Student: What surface does this antibody Fv cover on its target, a SAP domain-containing protein from Chloroflexota?

Tutor: Mainly two helical stretches and the loop between them, where lysines and arginines surround a hydrophobic patch. Every structure and binding effect here is a computer prediction, not a measurement.

Student: The target sequence is: MDFEEFLQHFRSDDLSYALKSLELPTTGNKPDRVSRLVDLEKNGTEVKQILRAFRVDDVKRAAKSVGLI

The starting design is: VH: QVQLQQSAAELARPGASVKMSCKASGYTFTGYFMHWVKQRPGQGLEWIGYIDPDDGDTEYNQNFKDKTTLTADKSSSTAYMQLNSLTSEDSAVYYCARTGTTAGFAYWGQGTLVTVSA VL: DIVLTQSPASLAVSLGQRATISCRASESLDSHIFAFLNWFQQTPGQPPKLLIYGTSNLASGVPARFSGSGSGTDFSLNIHPMEEDDTAMYFCQQIDLVTVTFGGGTKLEIK

The predicted pose of the binder on its target:
Amino acid sequence: MDFEEFLQHFRSDDLSYALKSLELPTTGNKPDRVSRLVDLEKNGTEVKQILRAFRVDDVKRAAKSVGLI
Amino acid sequence: QVQLQQSAAELARPGASVKMSCKASGYTFTGYFMHWVKQRPGQGLEWIGYIDPDDGDTEYNQNFKDKTTLTADKSSSTAYMQLNSLTSEDSAVYYCARTGTTAGFAYWGQGTLVTVSA
Amino acid sequence: DIVLTQSPASLAVSLGQRATISCRASESLDSHIFAFLNWFQQTPGQPPKLLIYGTSNLASGVPARFSGSGSGTDFSLNIHPMEEDDTAMYFCQQIDLVTVTFGGGTKLEIK
């Protein structure tokens, strides 16, 4: 499972929260928000570091949704 | 402001069950898990488990799996923990707790004391 | 599950001196995608209070004399200078995607 696919398992509000924490634009719909976080990874930010911008429970919820836990 | 208000102390006999509550306010109840923690007098903290109030999904510490049942009521913003088959080992303060905006349990209820005596 | 071992179990420190409390994890937290090491203070009759989250970040309202550090399996909480109000129990906590664990606690007193 790639990072973009994992991000689809977050709610759009969760993505907005993470973007705000990263000081990135929160505007647009869910695809726009996912795209910004994917661009951050493609530009060299580690997945671990991006996930730390989310609330802990948001990441746990997404991980359960994909079957990782 | 986030508040977690827990139900009053319980006095119970061995073999009984008790059900305590944790009423949440000041945030979107379904947006965060509710965790429960046990502390025996003068002792350390034990994580019991959590419930996702949004869909009722739960996760339990293996040591509490057969002892506890976690539920939540969205309409009243209240989480519940039931303890079954009480023994003296269950005498403790039980806390509900929520994570902050980052890691860590930033918000705690005041605790519910359970005393189990014959 | 990750086991957290705190040391010492009890510590007495003179006012103005440095208190250091250790927390050792049974496996490296660096190998986890999503794991955090936190510290709590607890005074008698009260719930725990979050002091440090994510190894070294001060929680809101916590004085700068508290600091956290560490990586891998070894983490510490430092209090410098020690003040009267710091007499309490201290707990480390690990949160990952699956579980939450607490250290056994350290009682800190004024010498």
């Amino acid at each position: 499972m790639d990072f973009e696919e994992f991000l689809q398992h977050f709610r759009s509000d969760d993505l907005s929260y993470a973007l705000k924490s990263l000081e990135l634009p929160t505007t647009g719909n869910k695809p726009d928000r996912v795209s910004r976080l994917v661009d951050l990874e493609k530009n060299g930010t580690e997945v671990k570091q991006i996930l730390r911008a989310f609330r802990v429970d948001d990441v746990k919820r997404a991980a359960k949704s994909v079957g990782l836990i | 402001q986030v508040q977690l208000q827990q139900s009053a102390a319980e006095l119970a006999r061995p073999g009984a069950s008790v059900k305590m509550s944790c009423k949440a306010s000041g945030y979107t109840f379904t947006g965060y898990f509710m965790h429960w923690v046990k502390q025996r007098p003068g002792q350390g903290l034990e994580w019991i488990g959590y419930i996702d109030p949004d869909d009722g999904d739960t996760e339990y510490n293996q040591n509490f799996k057969d002892k506890t049942t976690l539920t939540a009521d969205k309409s009243s913003s209240t989480a519940y923990m039931q303890l079954n088959s009480l023994t003296s080992e269950d005498s403790a303060v039980y806390y509900c707790a929520r994570t902050g905006t980052t890691a860590g349990f930033a918000y705690w209820g005041q605790g519910t004391l359970v005393t189990v005596s014959a | 599950d990750i086991v957290l071992t705190q040391s010492p179990a009890s510590l007495a420190v003179s006012l103005g001196q440095r208190a250091t409390i250790s927390c050792r994890a049974s496996e490296s937290l660096d190998s986890h995608i999503f794991a955090f090491l936190n510290w709590f203070q607890q005074t008698p009759g009260q719930p725990p209070k979050l002091l440090i989250y994510g190894t070294s970040n001060l929680a809101s309202g916590v004085p700068a004399r508290f600091s956290g550090s560490g990586s891998g399996t070894d983490f510490s909480l430092n209090i410098h200078p020690m003040e009267e109000d710091d007499t309490a129990m201290y707990f480390c906590q690990q949160i990952d995607l699956v579980t939450v664990t607490f250290g056994g606690g350290t009682k800190l007193e004024i010498k």

Numbering runs sequentially along each chain. The first mutant is VL F36L, in CDR-L1, where the phenylalanine rests against target R52. Does it strengthen the hold on the target?

Tutor: No, predicted binding gets weaker. Leucine hardly reaches R52, though VH T99 picks up target V56. A flat ring probably supports the long arginine better. The starting design remains the incumbent, our best so far.

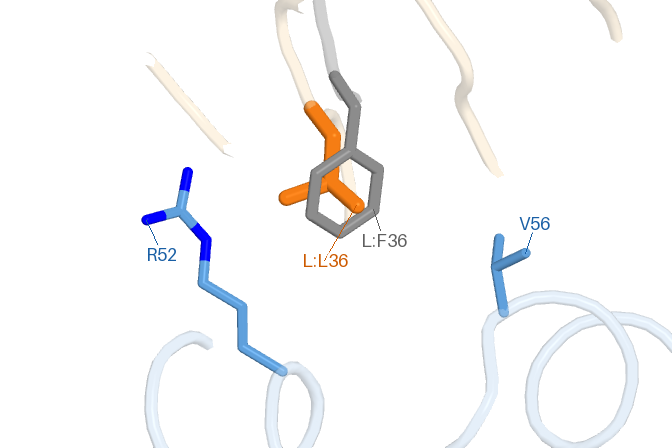
VL F36L near target R52 and V56, with the old side chain gray, the new one orange and target residues blue. Only one of the repeated predictions is pictured each time, with dashes for its possible hydrogen bonds; the description keeps to bonds found in a majority of the models.

Student: VH D57 forms a salt bridge with target K64. Does VH D57K, together with VL F36I, hurt or help?

Tutor: It hurts the prediction badly, leaving no reliable bound arrangement. Lysine facing lysine and the loss of the ring are both plausible causes.

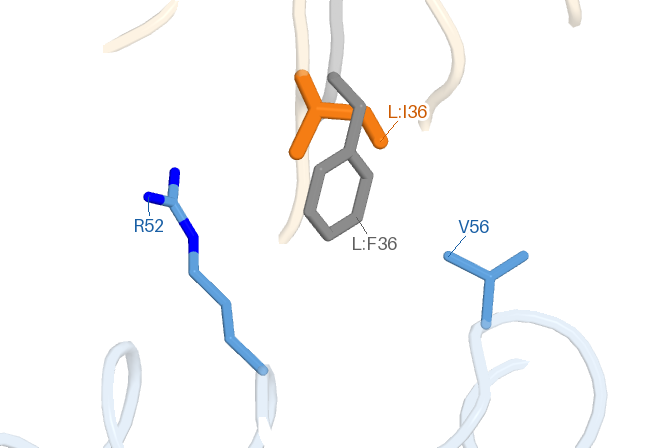
VL F36I near target R52 and V56.

Student: VH F33 lies against target D57, K60 and R61, and VH D52 pairs with R61. With VH F33D/D52S, is binding stronger or weaker?

Tutor: Weaker, as modelled. The new aspartate pairs with K60 but sits near the like charge of target D57. Serine hydrogen-bonds to target K64, while the salt bridges from VH D52 and E59 disappear. Those costs may outweigh the gains.

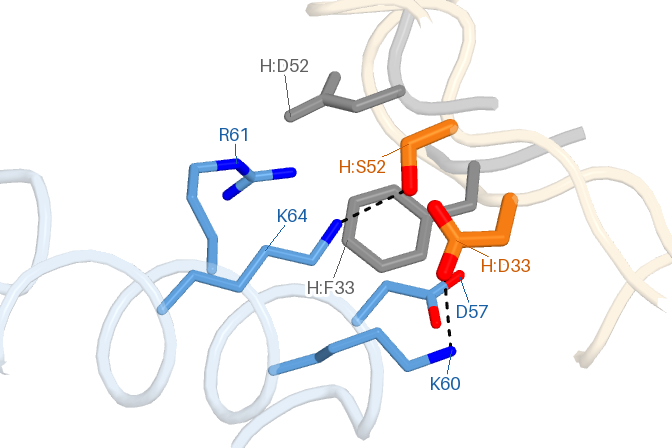
VH F33D/D52S with target D57, K60, R61 and K64.

Student: VH T30, in CDR-H1, only grazes target R61. Is VH T30V predicted to be the better binder?

Tutor: No, comparable. Valine grazes R61 too, so the hydroxyl seems to matter little. The incumbent stays.

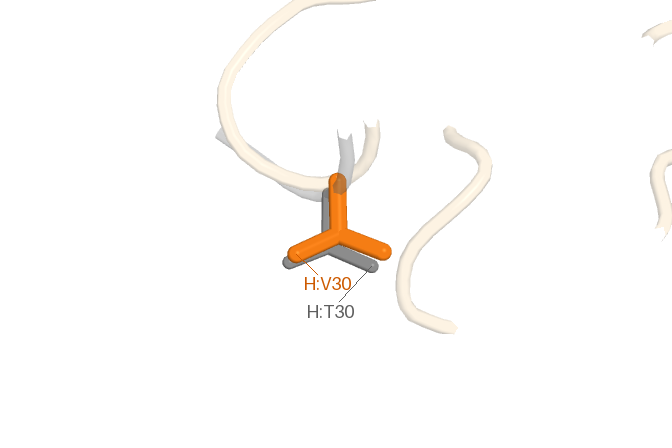
VH T30V, with no target residue near enough to draw.

Student: VL L97, in CDR-L3, nestles among target V59, K60, A63 and I69. Does binding survive VL L97W combined with VH F33Y, which alters the ring over target D57?

Tutor: No, it is predicted to weaken sharply, and no trustworthy pose emerges. Both edits enlarge side chains already against the target, so crowding is plausible, but neither can be singled out.

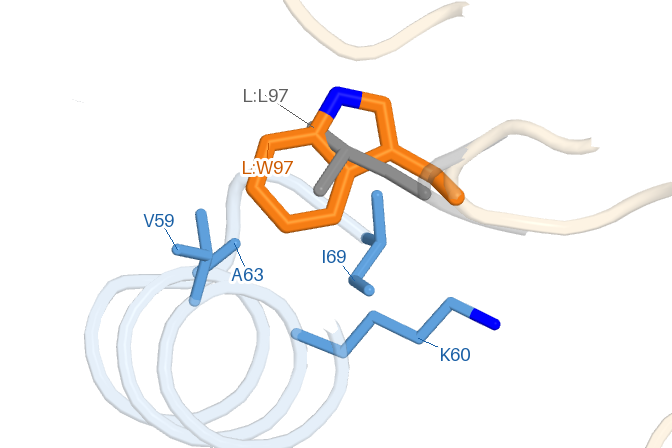
VL L97W with target V59, K60, A63 and I69.

Student: VH D54, in CDR-H2, has no consistent contact, while VL F34 covers target L51, R52, V56 and V59. I need a binder at least as good as the incumbent. Does VH D54R with VL F34L clear that bar?

Tutor: Yes, it is predicted to surpass it, and becomes the incumbent. Leucine keeps all those contacts except V56. Arginine lies against target R11 and R61 despite their like charge, and the VH T30 backbone now hydrogen-bonds to R61. VH T99 trades its bond to target D57 for contact with V56. Arginines can stack their flat ends, which may offset repulsion.

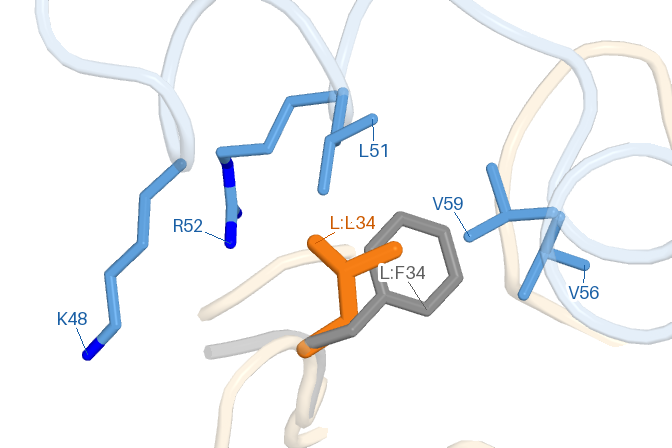
VL F34L with target K48, L51, R52, V56 and V59.

Student: In the incumbent's CDR-H3, VH T101 just brushes target Y17 and R55, and VH T102 has no steady partner. Does VH T101G/T102N tighten the hold?

Tutor: Yes, predicted binding strengthens, and both edits carry forward. Glycine makes a backbone-to-backbone hydrogen bond with target V56, while asparagine finds no steady contact. Glycine may let the loop approach more closely, though the two edits aren't separated.

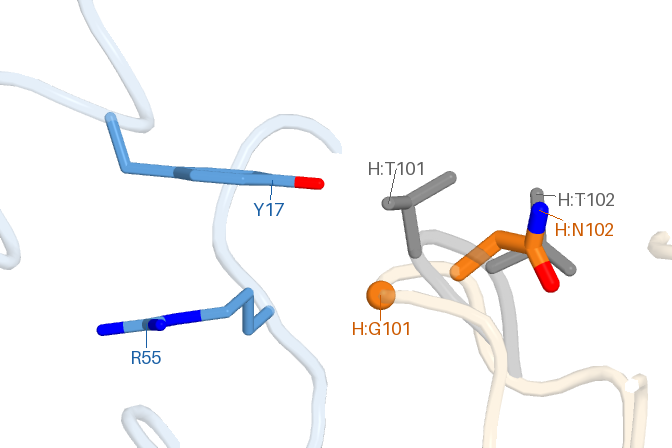
VH T101G/T102N near target Y17 and R55.

Student: VH R54 lies against target R11 and R61. Does reverting it with VH R54D hurt or help?

Tutor: It hurts, by the prediction. Aspartate gains a salt bridge with R11, but the backbone bonds from VH T30 to R61 and VH G101 to target V56 go, as does VL V98's contact with target I69. Arginine seems to seat the wider interface in a way that complementary charge doesn't replace.

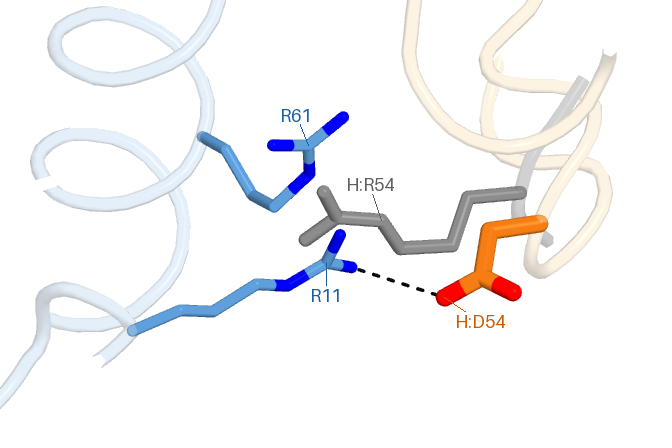
VH R54D with target R11 and R61.

Student: VH G100 skims target Y17, and VL F36 rests on target R52. With VH G100Y and VL F36Q, stronger or weaker?

Tutor: Much weaker, as computed. Tyrosine finds no lasting partner, and glutamine scarcely meets R52. VH N102 bonds to the R52 backbone, but VH A103 leaves target V56, and VL D30 and H32 lose their backbone bonds to target K48. Either edit might displace these loops.

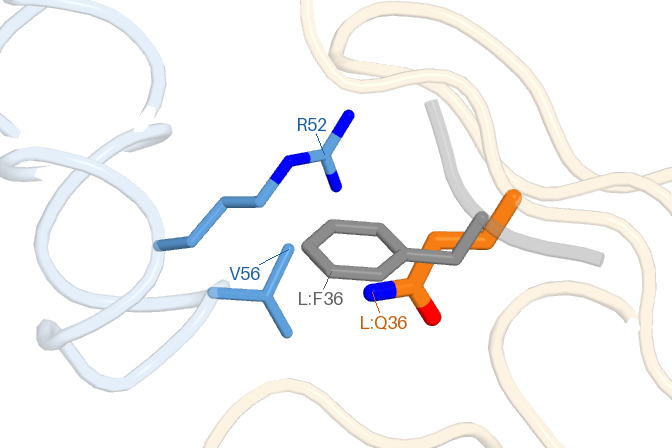
VL F36Q near target R52 and V56.

Student: VH G31 lightly touches target R55, D58 and R61, and VH G101 has its backbone bond to target V56. Is VH G31Q/G101D predicted to bind better?

Tutor: No, about equally, so the incumbent stays. Glutamine leans on R55 and hydrogen-bonds to D58, and its backbone bonds to R61. Aspartate gives up the V56 bond and contacts target Y17. Gains and losses may cancel.

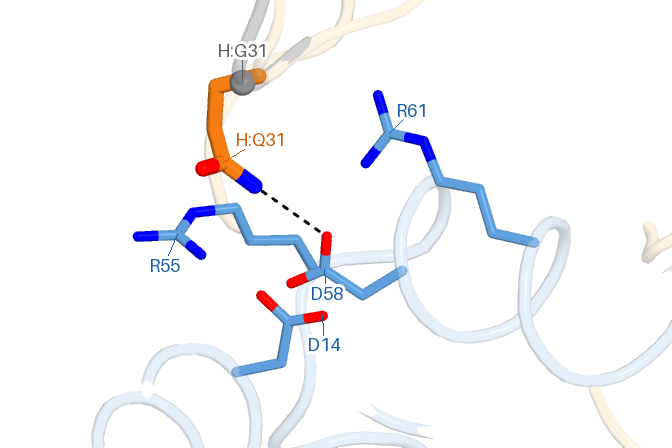
VH G31Q with target D14, R55, D58 and R61.

Student: VL L34 sits on target L51, R52 and V59, beside VL F36 on R52. Does binding survive VL L34K/F36L intact?

Tutor: No, the prediction drops steeply. Lysine keeps those contacts and adds target V56, but brings positive charge into a greasy patch beside R52, which is probably costly. The new leucine only grazes V56, and the VL A35 backbone loses its bond to R52.

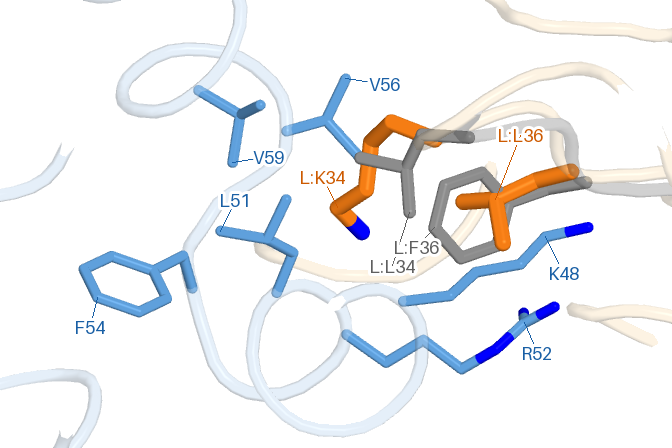
VL L34K/F36L with target K48, L51, R52, F54, V56 and V59.

Student: VH R54Y replaces the arginine against target R11 and R61, and VL F36W enlarges the ring on target R52. Does that mutant at least match the incumbent?

Tutor: No, it is predicted to fall short. Tryptophan reaches R52 and target V56, but tyrosine keeps only R11. The bonds from VH T30 to R61 and VH Y50 to target K64 vanish. As with the reversion, losing hold of R61 may matter, though tryptophan could share the blame.

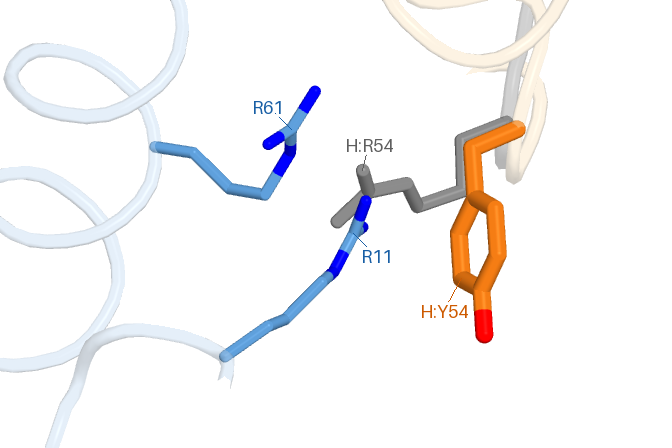
VH R54Y with target R11 and R61.

Student: VH A103, in CDR-H3, sits against target V56. Does VH A103T strengthen the hold?

Tutor: Yes, predicted binding improves, making this the incumbent. Threonine itself hardly touches V56, but VL F36 now reaches it and VL I33 meets target L51, while VL A35 loses its bond to target R52. The benefit looks indirect, perhaps through repositioning CDR-L1 on the hydrophobic patch.

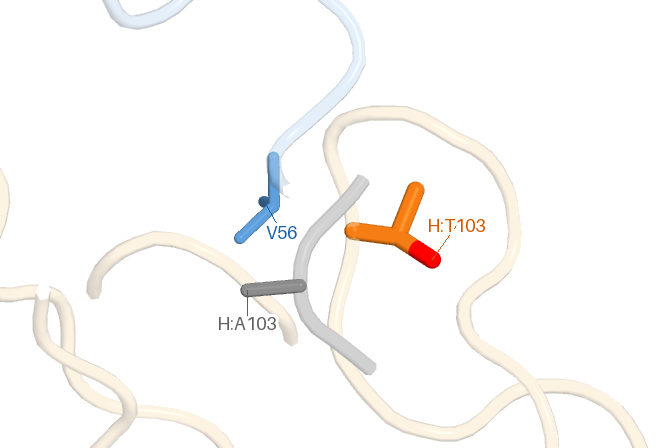
VH A103T near target V56.

Student: VH G101 bonds to the backbone of target V56. Does VH G101M hurt or help?

Tutor: It hurts greatly in the prediction. Methionine contacts target Y17, but the V56 bond goes, and VL I33 and V98 leave target L51 and I69. A long side chain may prop the binder away. The lost bond probably isn't the whole story, since aspartate was tolerated alongside VH G31Q.

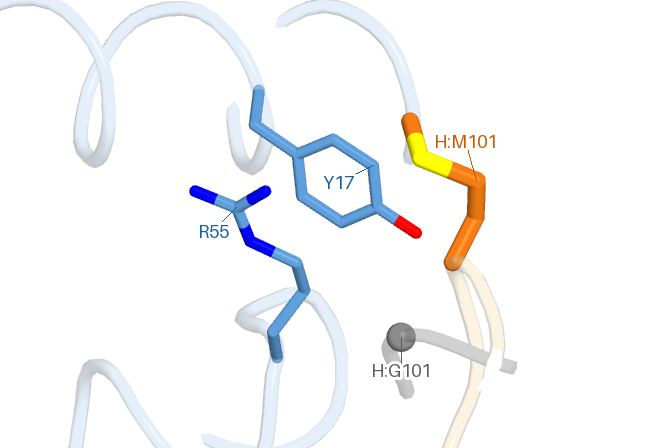
VH G101M with target Y17 and R55.

Student: VH T58 is at the fringe of target K64, and VL F36 now covers target R52 and V56. With VH T58Y and VL F36L, stronger or weaker?

Tutor: Neither; predicted binding is about equal, and the incumbent stays. Tyrosine remains peripheral, and leucine keeps R52 but not V56. VL H32 and L34 lose target K48 and L51, respectively. The contacts don't explain why VL F36L is tolerated here when it was costly alone in the starting design.

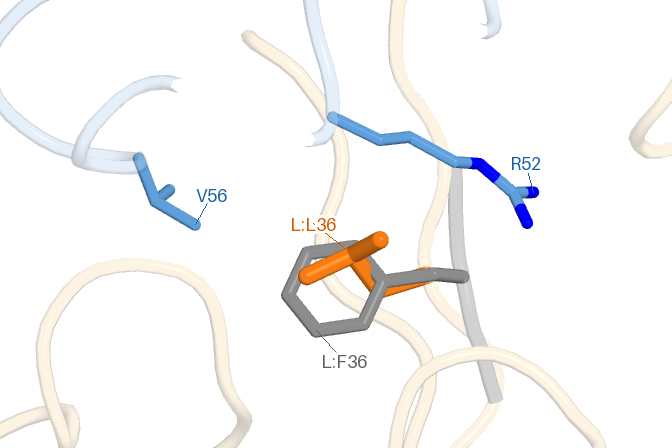
VL F36L near target R52 and V56.

Student: VH F33 lies on target D57, K60 and R61, with a backbone bond to that aspartate. Is VH F33H predicted to be the better binder?

Tutor: No, comparable, so it isn't kept. Histidine retains the backbone bond and lies on target D57 and K60. It lets go of R61 but adds a side-chain hydrogen bond to the aspartate, which may compensate.

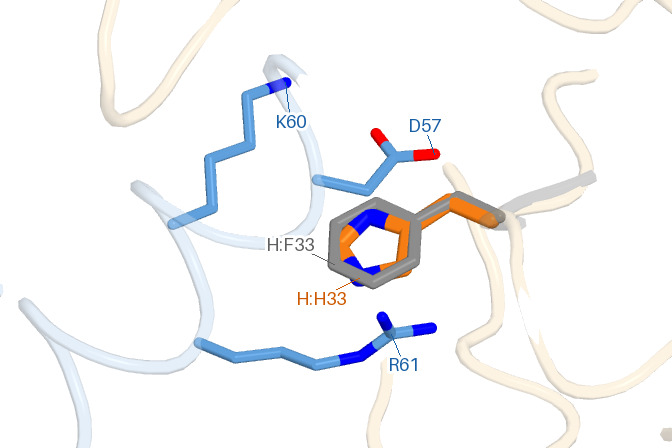
VH F33H with target D57, K60 and R61.

Student: Does binding survive VH F33L at that same spot, plus VL F36Y, which adds a hydroxyl to the ring on target R52 and V56?

Tutor: No, it is expected to weaken. Leucine keeps target D57 but loses K60 and R61. Tyrosine retains its packing and bonds to the R52 backbone, and other backbone bonds form too. Reduced coverage at VH 33 is a plausible cost, but tyrosine may contribute.

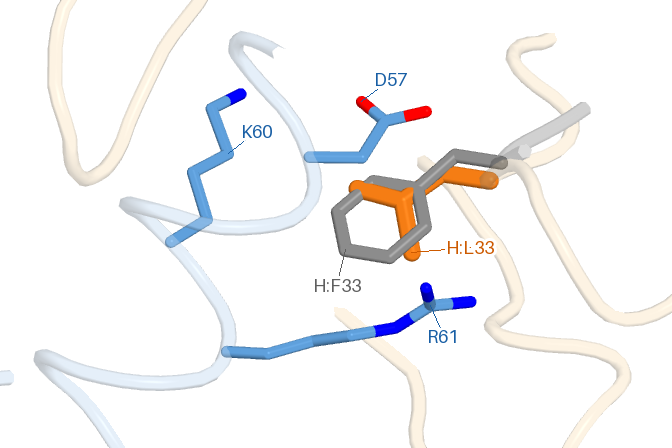
VH F33L with target D57, K60 and R61.

Student: VH T103 lightly touches target V56, which VL F36 covers along with target R52. Does VH T103S with VL F36Y equal or beat the incumbent?

Tutor: No, it falls short in the prediction. Tyrosine keeps both contacts, but serine has no steady one, and VL I33 slips off target L51. Threonine's methyl may help position the loops, although tyrosine's effect is again not isolated.

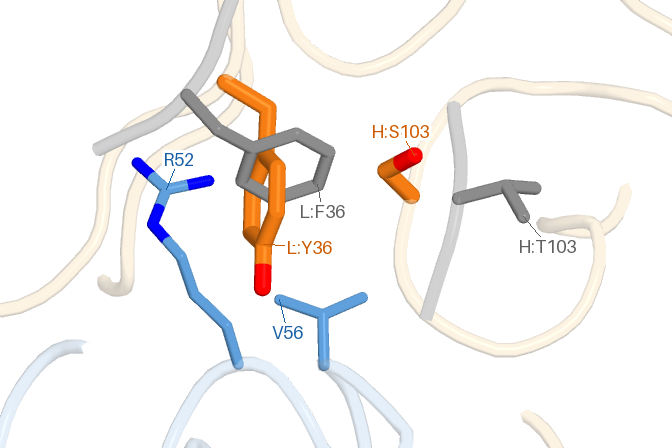
VL F36Y and VH T103S near target R52 and V56.

Student: Which design is best overall?

Tutor: The one carrying VH D54R/T101G/T102N/A103T and VL F34L. It is predicted to bind far better than the start, with a confidently modelled interface.

Its sequence is: VH: QVQLQQSAAELARPGASVKMSCKASGYTFTGYFMHWVKQRPGQGLEWIGYIDPRDGDTEYNQNFKDKTTLTADKSSSTAYMQLNSLTSEDSAVYYCARTGGNTGFAYWGQGTLVTVSA VL: DIVLTQSPASLAVSLGQRATISCRASESLDSHILAFLNWFQQTPGQPPKLLIYGTSNLASGVPARFSGSGSGTDFSLNIHPMEEDDTAMYFCQQIDLVTVTFGGGTKLEIK

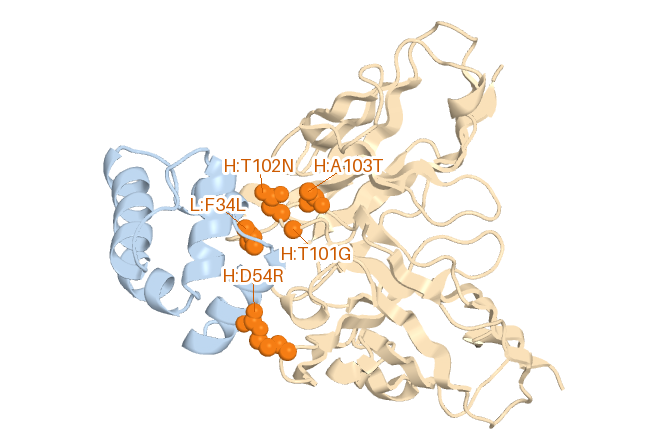
The final complex, with the target pale blue, the binder pale orange and side chains that differ from the start as orange spheres.

Student: What does this target want from a binder?

Tutor: The predictions favor hydrophobic cover for target L51, R52, V56 and V59, from leucine at VL 34 and phenylalanine at VL 36, with VL I33 alongside. No replacement at VL 36 appears in an improved mutant. VL L97 and V98 extend that cover to target I69.

On the charged side, they favor phenylalanine or histidine at VH 33, over target D57 and K60. The best design keeps acidic VH D52 facing target R61, and VH D57 and E59 facing target K64. Yet VH 54 prefers arginine to aspartate, so charge matching alone can mislead. In CDR-H3, they favor glycine at VH 101, carried with N102, and threonine at VH 103.

They argue against methionine at VH 101. From combined edits, they also suggest avoiding lysine at VL 34 or VH 57, aspartate at VH 33, and bulky rings at VL 97 or VH 100.